The target is aspartate 1-decarboxylase: MRTYLKSKIHNAIVTEANLRYVGSITIDEALMEKADISEYEKVLVVDNTNGNRLETYVIKGKKKSGKICMNGGSAHLIKKGDEIIIMTFQTTDVPKKPKIIIVDKNNRFVKYTKEQLEDLKGASC

The starting design is a 91-residue minibinder: SSPQEILEDYADDLMEVLFASAEGILSEKTALAKLRKILEKYKGDKTALVNYVEERLNVVFSAGNPEHLQYKGFLKRMVKEMRKVVKELNQ

Folding the sequences together gives this model.
């Protein structure tokens, strides 16, 4: 078995960072549904603003709220207003095509992106 | 689901079709047929739904991402097509 990308949320904006709660990331349930992310699923979060990255688990946020909240210790590394990438992975012999979504600055769904499309060929590297 | 949540769900469905068409995944003909079906099914104010989608597209364009800006002209034209469809459906 190998580990493959399963889901990705691109360009999400952290709306709150709160040290008071248990270490987790709260994600708007509407985005979780679009990206096929479940509550308590392990995620890798990469901060495009500061270069930090961490692993944590998902808590459901209010549907259509646009909420993306870094809770507990994760709030030390990833701050309110930061742009982030949220990824989940699958360990399998039969990988499914990953679900990758792009969101706007209000964390509203914009579109799916296609890994097989040629639109990534223009990227540097 | 609240009326606002239903509006948001329909707006998401329209956004998905619009960008699929802009990126060449769907032909314009197929995209227009799908947009019509979504607009037909929505029981609320169809004009308000299209206005809301236009507002969301403007938020996307305001971010200045060249990938999205390249489709601005096409997407604005598709909004005009949706308004024509709404006029037909509201008659």
């Amino acid at each position: 078995m190998r580990t493959y990308l399963k889901s990705k949320i691109h360009n999400a904006i952290v709306t709150e960072a709160n040290l008071r709660y248990v270490g987790s990331i709260t994600i708007d349930e509407a985005l979780m549904e679009k990206a096929d992310i479940s509550e308590y699923e392990k995620v890798l979060v990469v901060d495009n603003t500061n270069g930090n990255r961490l692993e944590t688990y998902v808590i459901k946020g209010k549907k259509k709220s646009g909420k993306i909240c870094m809770n507990g210790g994760s709030a030390h590394l990833i701050k309110k207003g930061d742009e982030i990438i949220i990824m989940t992975f699958q360990t399998t012999d039969v990988p499914k095509k990953p679900k990758i979504i792009i969101v706007d600055k209000n964390n509203r769904f914009v579109k799916y992106t296609k890994e097989q499309l040629e639109d990534l060929k223009g990227a540097s590297c | 689901s609240s009326p606002q949540e239903i509006l948001e769900d329909y707006a998401d469905d329209l956004m998905e079709v619009l960008f699929a068409s802009a990126e060449g995944i769907l032909s314009e003909k197929t995209a227009l047929a799908k947009l019509r079906k979504i607009l037909e099914k929505y029981k609320g104010d169809k004009t308000a739904l299209v206005n809301y989608v236009e507002e969301r597209l403007n938020v996307v364009f305001s971010a200045g991402n060249p990938e999205h800006l390249q489709y601005k002209g096409f997407l604005k034209r598709m909004v005009k097509e949706m308004r024509k469809v709404v006029k037909e459906l509201n008659q």

The site centers on the target's strand residues D104, V110, K111 and Y112 and the loop carrying K105, R108 and F109, with K34, K64 and a helix bearing K114 nearby. The binder meets this lysine-rich surface mainly through its first and third helices. All structures and binding effects here are model predictions, and experiments might show otherwise. Each mutant is made from, and compared with, the best design so far, called the parent.

Is the A63E mutant predicted to bind the target more strongly? Yes, it appears to. A63, in the binder's third helix, has no lasting contact with the target. The longer glutamate rests against target D104 and K105 and hydrogen-bonds to the backbone of K105, which seems to outweigh having the like charge of D104 nearby. Elsewhere, binder D13 gains a salt bridge to target K34. This mutant becomes the parent.

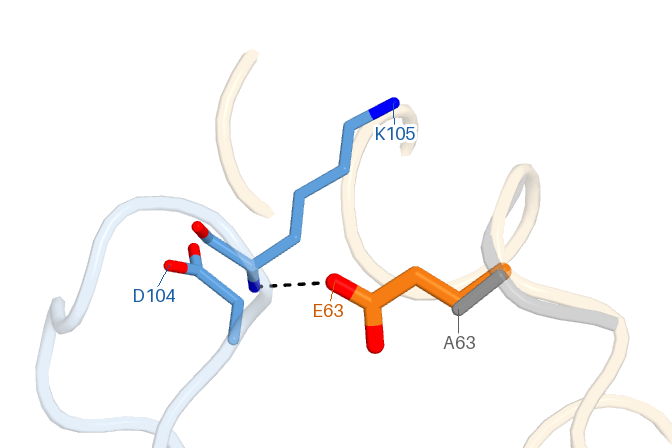
A63E beside target D104 and K105, with the old side chain in gray, the new one in orange and target residues in blue. These views use one predicted model apiece and draw its polar contacts as dashes; the text goes by what most predictions agree on, which may be fewer bonds.

A colleague expects M15Y+E67Q to bind more poorly than the parent. Do the predictions agree? Yes, and by a wide margin. In the parent, M15 of the first helix lies against target V110, and E67 of the fourth forms a salt bridge with target K111. The mutant cannot be placed on the target with confidence, so its contacts are unknown. Tyrosine may crowd V110, and glutamine gives up a charge, but the two effects cannot be separated. Neither mutation is kept.

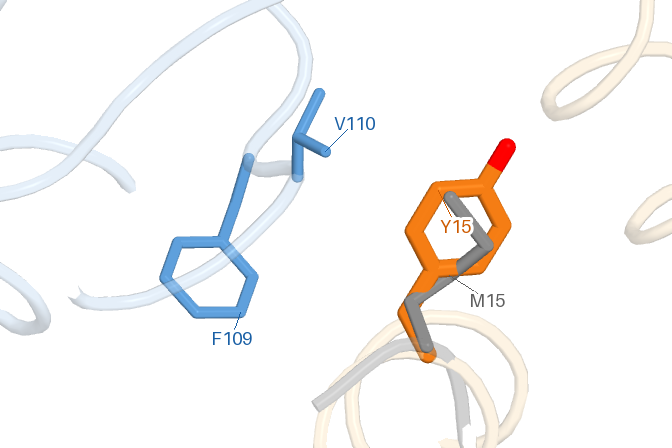
M15Y with target F109 and V110.

Does D13P+S62D hurt predicted binding? Yes, badly, and the pair is dropped. Proline at 13 loses the salt bridge to target K34 and may distort the first helix, since it lacks a backbone NH. In the third helix, S62 only grazes target K105, and aspartate makes no lasting contact. Binder R56 gains a salt bridge to target D104, but binder D9 loses one to target K63, and binder E16 slips off target F109. Proline is a likely culprit, though it is not tested alone.

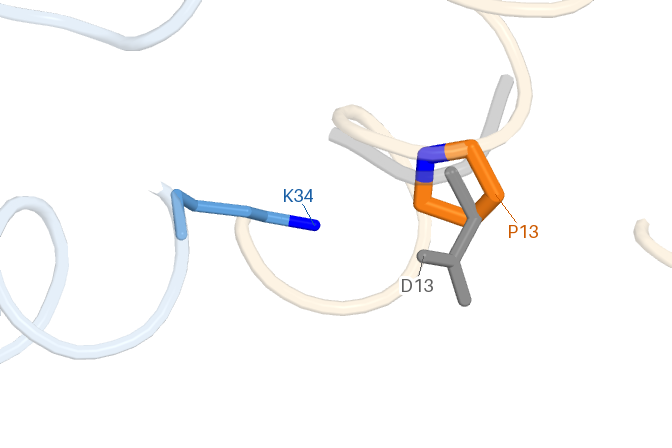
D13P with target K34.

Where does E8Y land relative to the parent? Below it in predicted binding, so E8 stays. Both side chains rest against target K64 from the first helix, but the neighboring binder D9 loses its salt bridge to target K63. A negative charge probably suits this basic patch better than an aromatic ring does.

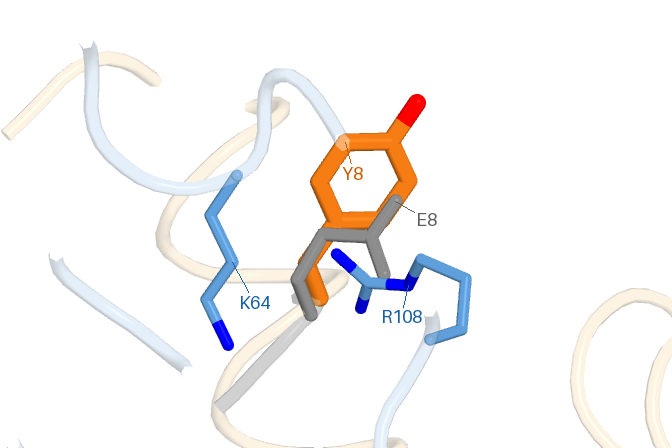
E8Y with target K64 and R108.

Is E23A expected to enhance affinity, reduce it or be neutral? It greatly reduces predicted affinity and is discarded. E23, late in the first helix, lies along target K111 and forms a salt bridge with it. Alanine offers neither the reach nor the charge and makes no lasting contact, which suggests that this pairing anchors the interface.

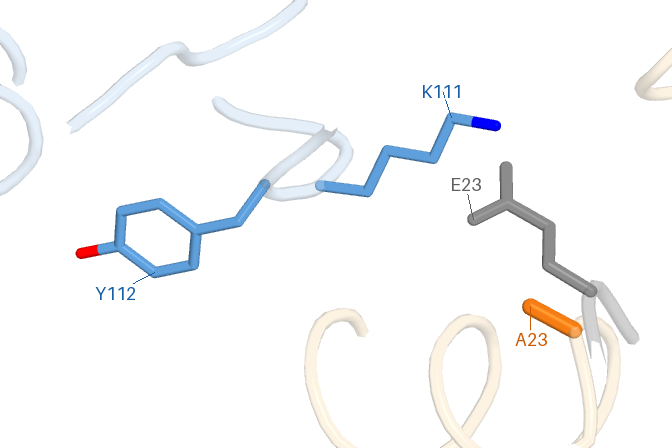
E23A with target K111 and Y112.

What does D13K do to binding? It weakens it in the model, so the parent stands. The first-helix aspartate pairs with target K34, whereas lysine finds no steady partner and may be repelled. The salt bridge from binder D9 to target K63 also disappears.

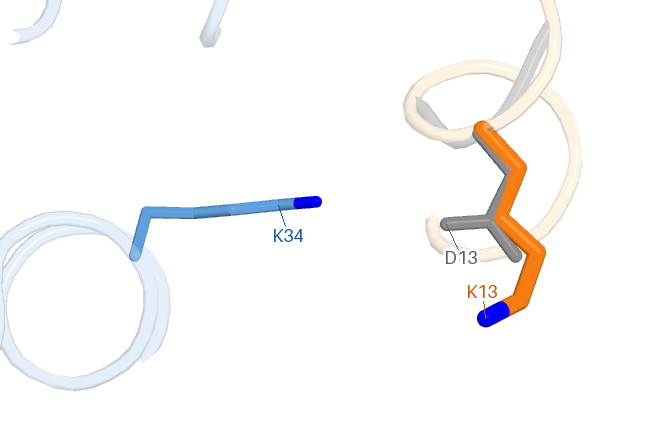
D13K with target K34.

Is the E28T mutant predicted to bind more strongly? Yes, and it becomes the parent. Position 28 lies in the binder's second helix, and neither glutamate nor threonine there keeps any contact with the target. The contacts do not explain the gain.

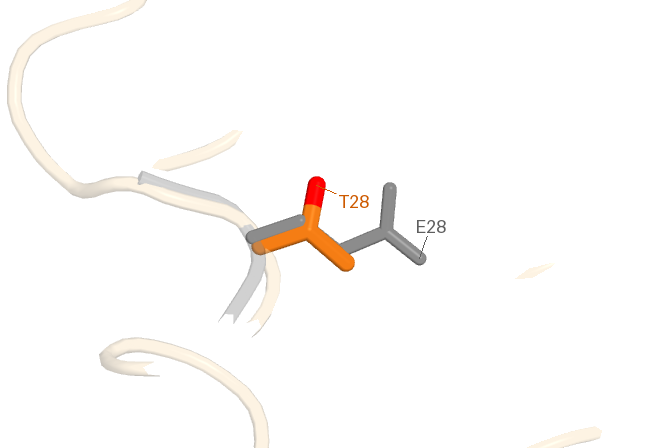
E28T, with no target residue close enough to draw.

Suppose a colleague thinks D13N+E16K binds more poorly than the parent. Is that what the model finds? Yes, predicted binding is far weaker, and no reliable pose emerges. The parent's D13 pairs with target K34, and its E16 lies against target F109 and Y112. Removing two negative charges from the first helix and adding a positive one plausibly works against so basic a surface, though each mutation's share is unknown. Both are set aside.

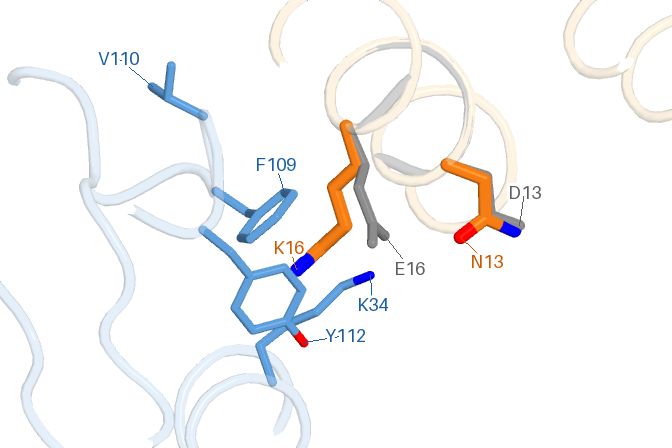
D13N+E16K laid onto the parent's pose, with target K34, F109, V110 and Y112.

Does F19Y hurt binding? Yes, it is predicted to, and it is not kept. Either ring, projecting from the first helix, sits against target V110 and K111, so the contacts do not account for the loss. The added hydroxyl may be hard to accommodate there.

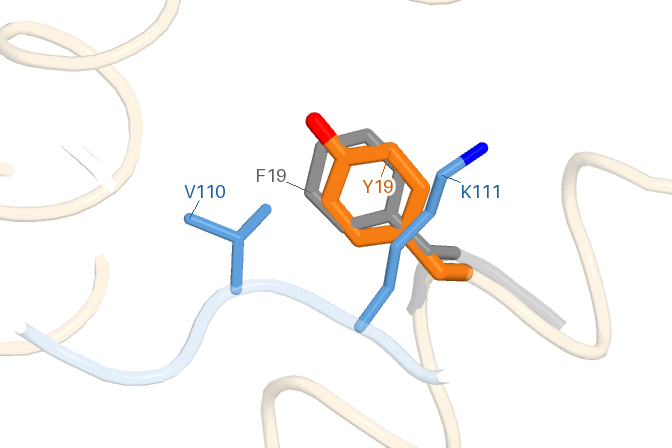
F19Y with target V110 and K111.

Where does R56D land relative to the parent? Far below it in predicted binding, with no dependable pose, so R56 remains. From the third helix, this arginine lies against target R108 and hydrogen-bonds to the backbone of F109. Aspartate is much shorter, and its side chain cannot donate a hydrogen bond. Reach and bonding seem to matter more here than offering an opposite charge to R108.

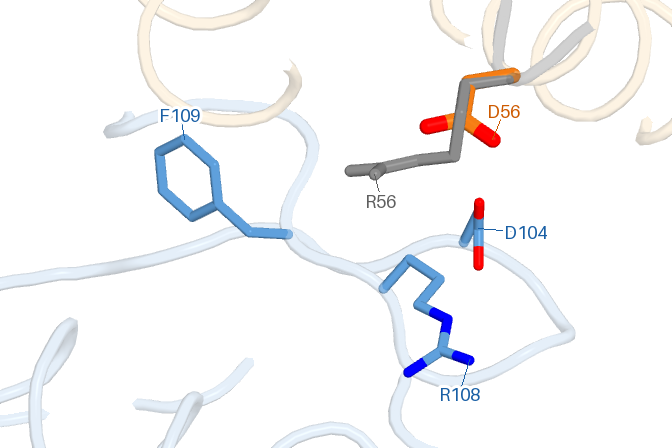
R56D laid onto the parent's pose, with target D104, R108 and F109.

How should E16I+F19W be classified: affinity-enhancing, affinity-reducing or neutral? The model makes it affinity-enhancing, and it becomes the parent. Both first-helix positions keep their target partners, F109 and Y112 for I16, and V110 and K111 for W19. Isoleucine plausibly suits the aromatic pair, and tryptophan offers a broader surface, but neither can be credited alone.

The surroundings shift too. Binder A20 and I25 now touch target L117, and binder D12 gains a salt bridge to target K34 as D13 loses its own. Binder E8 loses a salt bridge to target R108, and binder E23 stops lying along target K111, though their charges still pair.

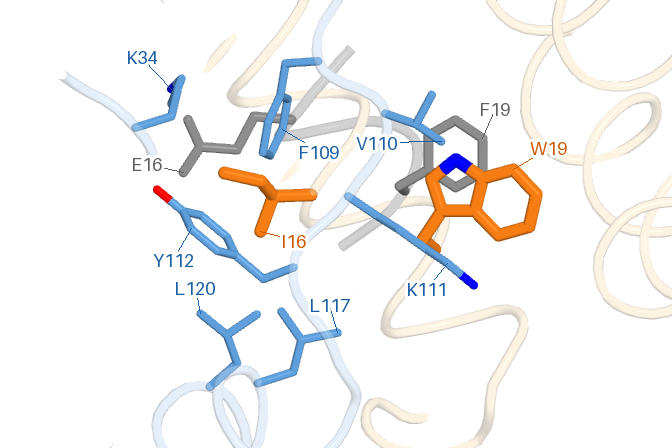
E16I+F19W with target K34, F109, V110, K111, Y112, L117 and L120.

What does L14A do to binding? Nothing notable: predicted binding holds steady, and the parent is retained. Neither side chain at this first-helix position engages the target. The salt bridge between binder D12 and target K34 disappears at no evident cost.

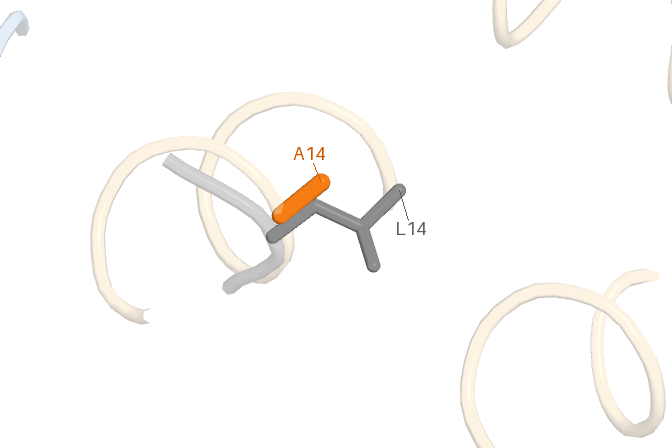
L14A, with no target residue within drawing range.

Is the V59A mutant predicted to bind more strongly? No, it appears to bind more weakly, so valine stays. V59, in the third helix, fits against target D104 and K105, while alanine only brushes D104. The two missing methyl groups probably leave a gap.

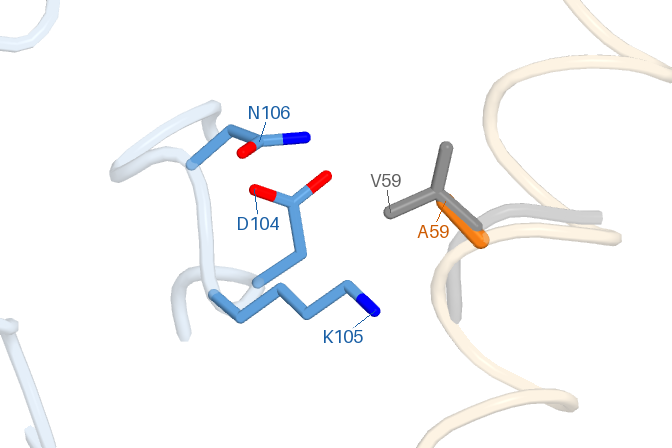
V59A with target D104, K105 and N106.

Does E23D bind more poorly than the parent, as a colleague suspects? No, predicted binding is comparable, and the parent keeps E23. The shorter aspartate still forms the salt bridge to target K111 and still touches target K114. Set beside E23A, this suggests that the carboxylate matters more than the exact length.

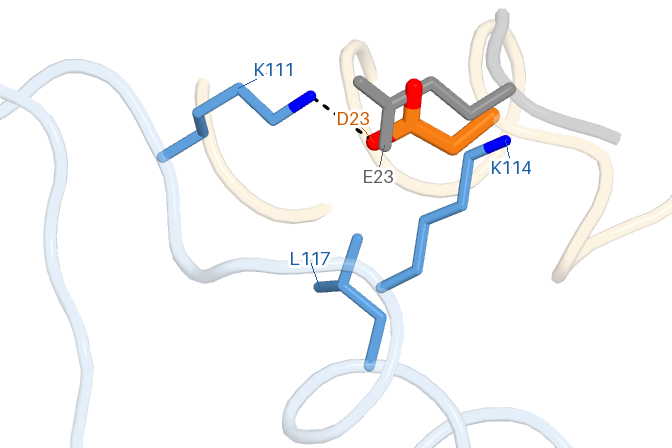
E23D with target K111, K114 and L117.

Does E8Y+L26Y hurt predicted binding? Yes, and neither mutation is carried forward. Y8 still rests on target K64, and tyrosine at loop position 26 touches target L120 as leucine does. Binder R56, however, loses its hydrogen bond to the backbone of target F109 and sits close to the like charge of target R108. Since E8Y alone sets back an earlier parent, it may account for this loss, leaving the effect of L26Y unknown.

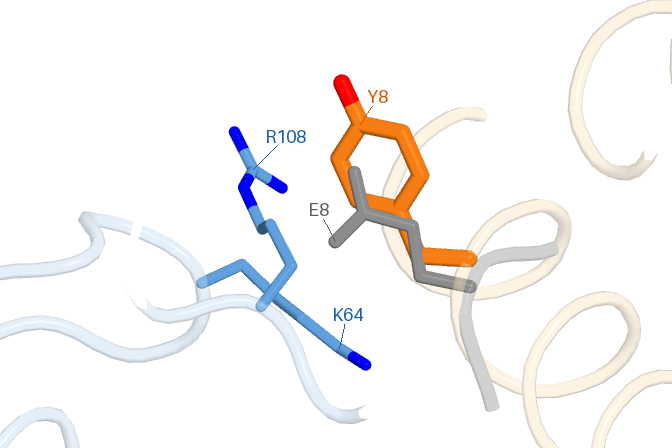
E8Y with target K64 and R108.

Where does E55S land relative to the parent? On par in predicted binding, and it is not adopted. Although position 55 adjoins R56 in the third helix, neither glutamate nor serine there has a lasting target contact, consistent with the lack of change.

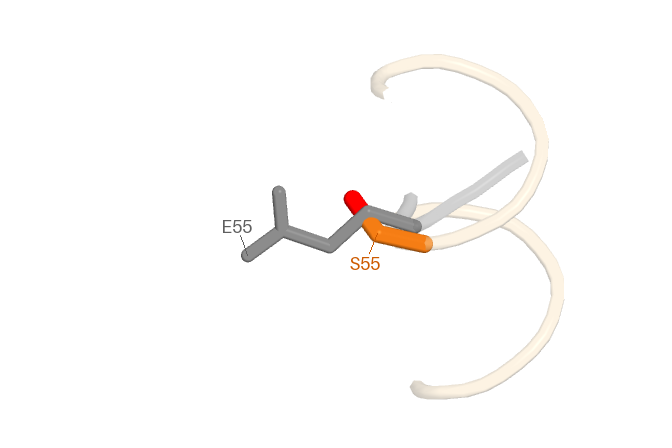
E55S, with no target residue near enough to show.

The best design carries E16I+F19W+E28T+A63E. It is predicted to bind far better than the starting design, with a confidently modelled interface.

Its sequence is: SSPQEILEDYADDLMIVLWASAEGILSTKTALAKLRKILEKYKGDKTALVNYVEERLNVVFSEGNPEHLQYKGFLKRMVKEMRKVVKELNQ

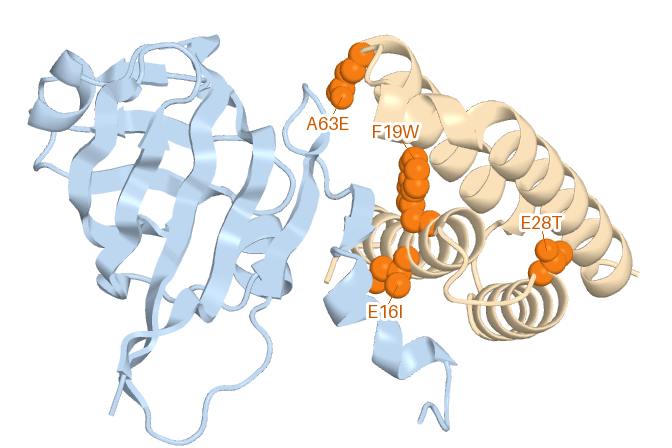
The final complex, with the target in pale blue, the binder in pale orange and the side chains that differ from the start as orange spheres.

What, then, does this target want from a binder? The predictions favor a nonpolar center flanked by acidic side chains. Binder M15, I16, W19 and V60 together cover target F109 through Y112, with isoleucine and tryptophan supported only as a pair, while A20, I25 and L26 extend the contact to target L117 and L120. Binder position 23 favors a carboxylate, of either length, for target K111, and the acids at 8, 9, 12 and 13 suit the patch around target K34 and K64. On the third helix, the predictions favor arginine at 56 to reach the backbone of target F109, valine at 59 to fit against target D104 and K105, and glutamate at 63 to bond to the backbone of K105. Threonine at 28 helps for reasons unseen, and positions 14 and 55 tolerate the smaller residues tried.

The predictions disfavor alanine at 23 or 59, aspartate at 56, tyrosine at 8 or 19, and lysine at 13. Proline at 13, lysine at 16 and tyrosine at 15 also call for caution, though each appears only alongside another mutation.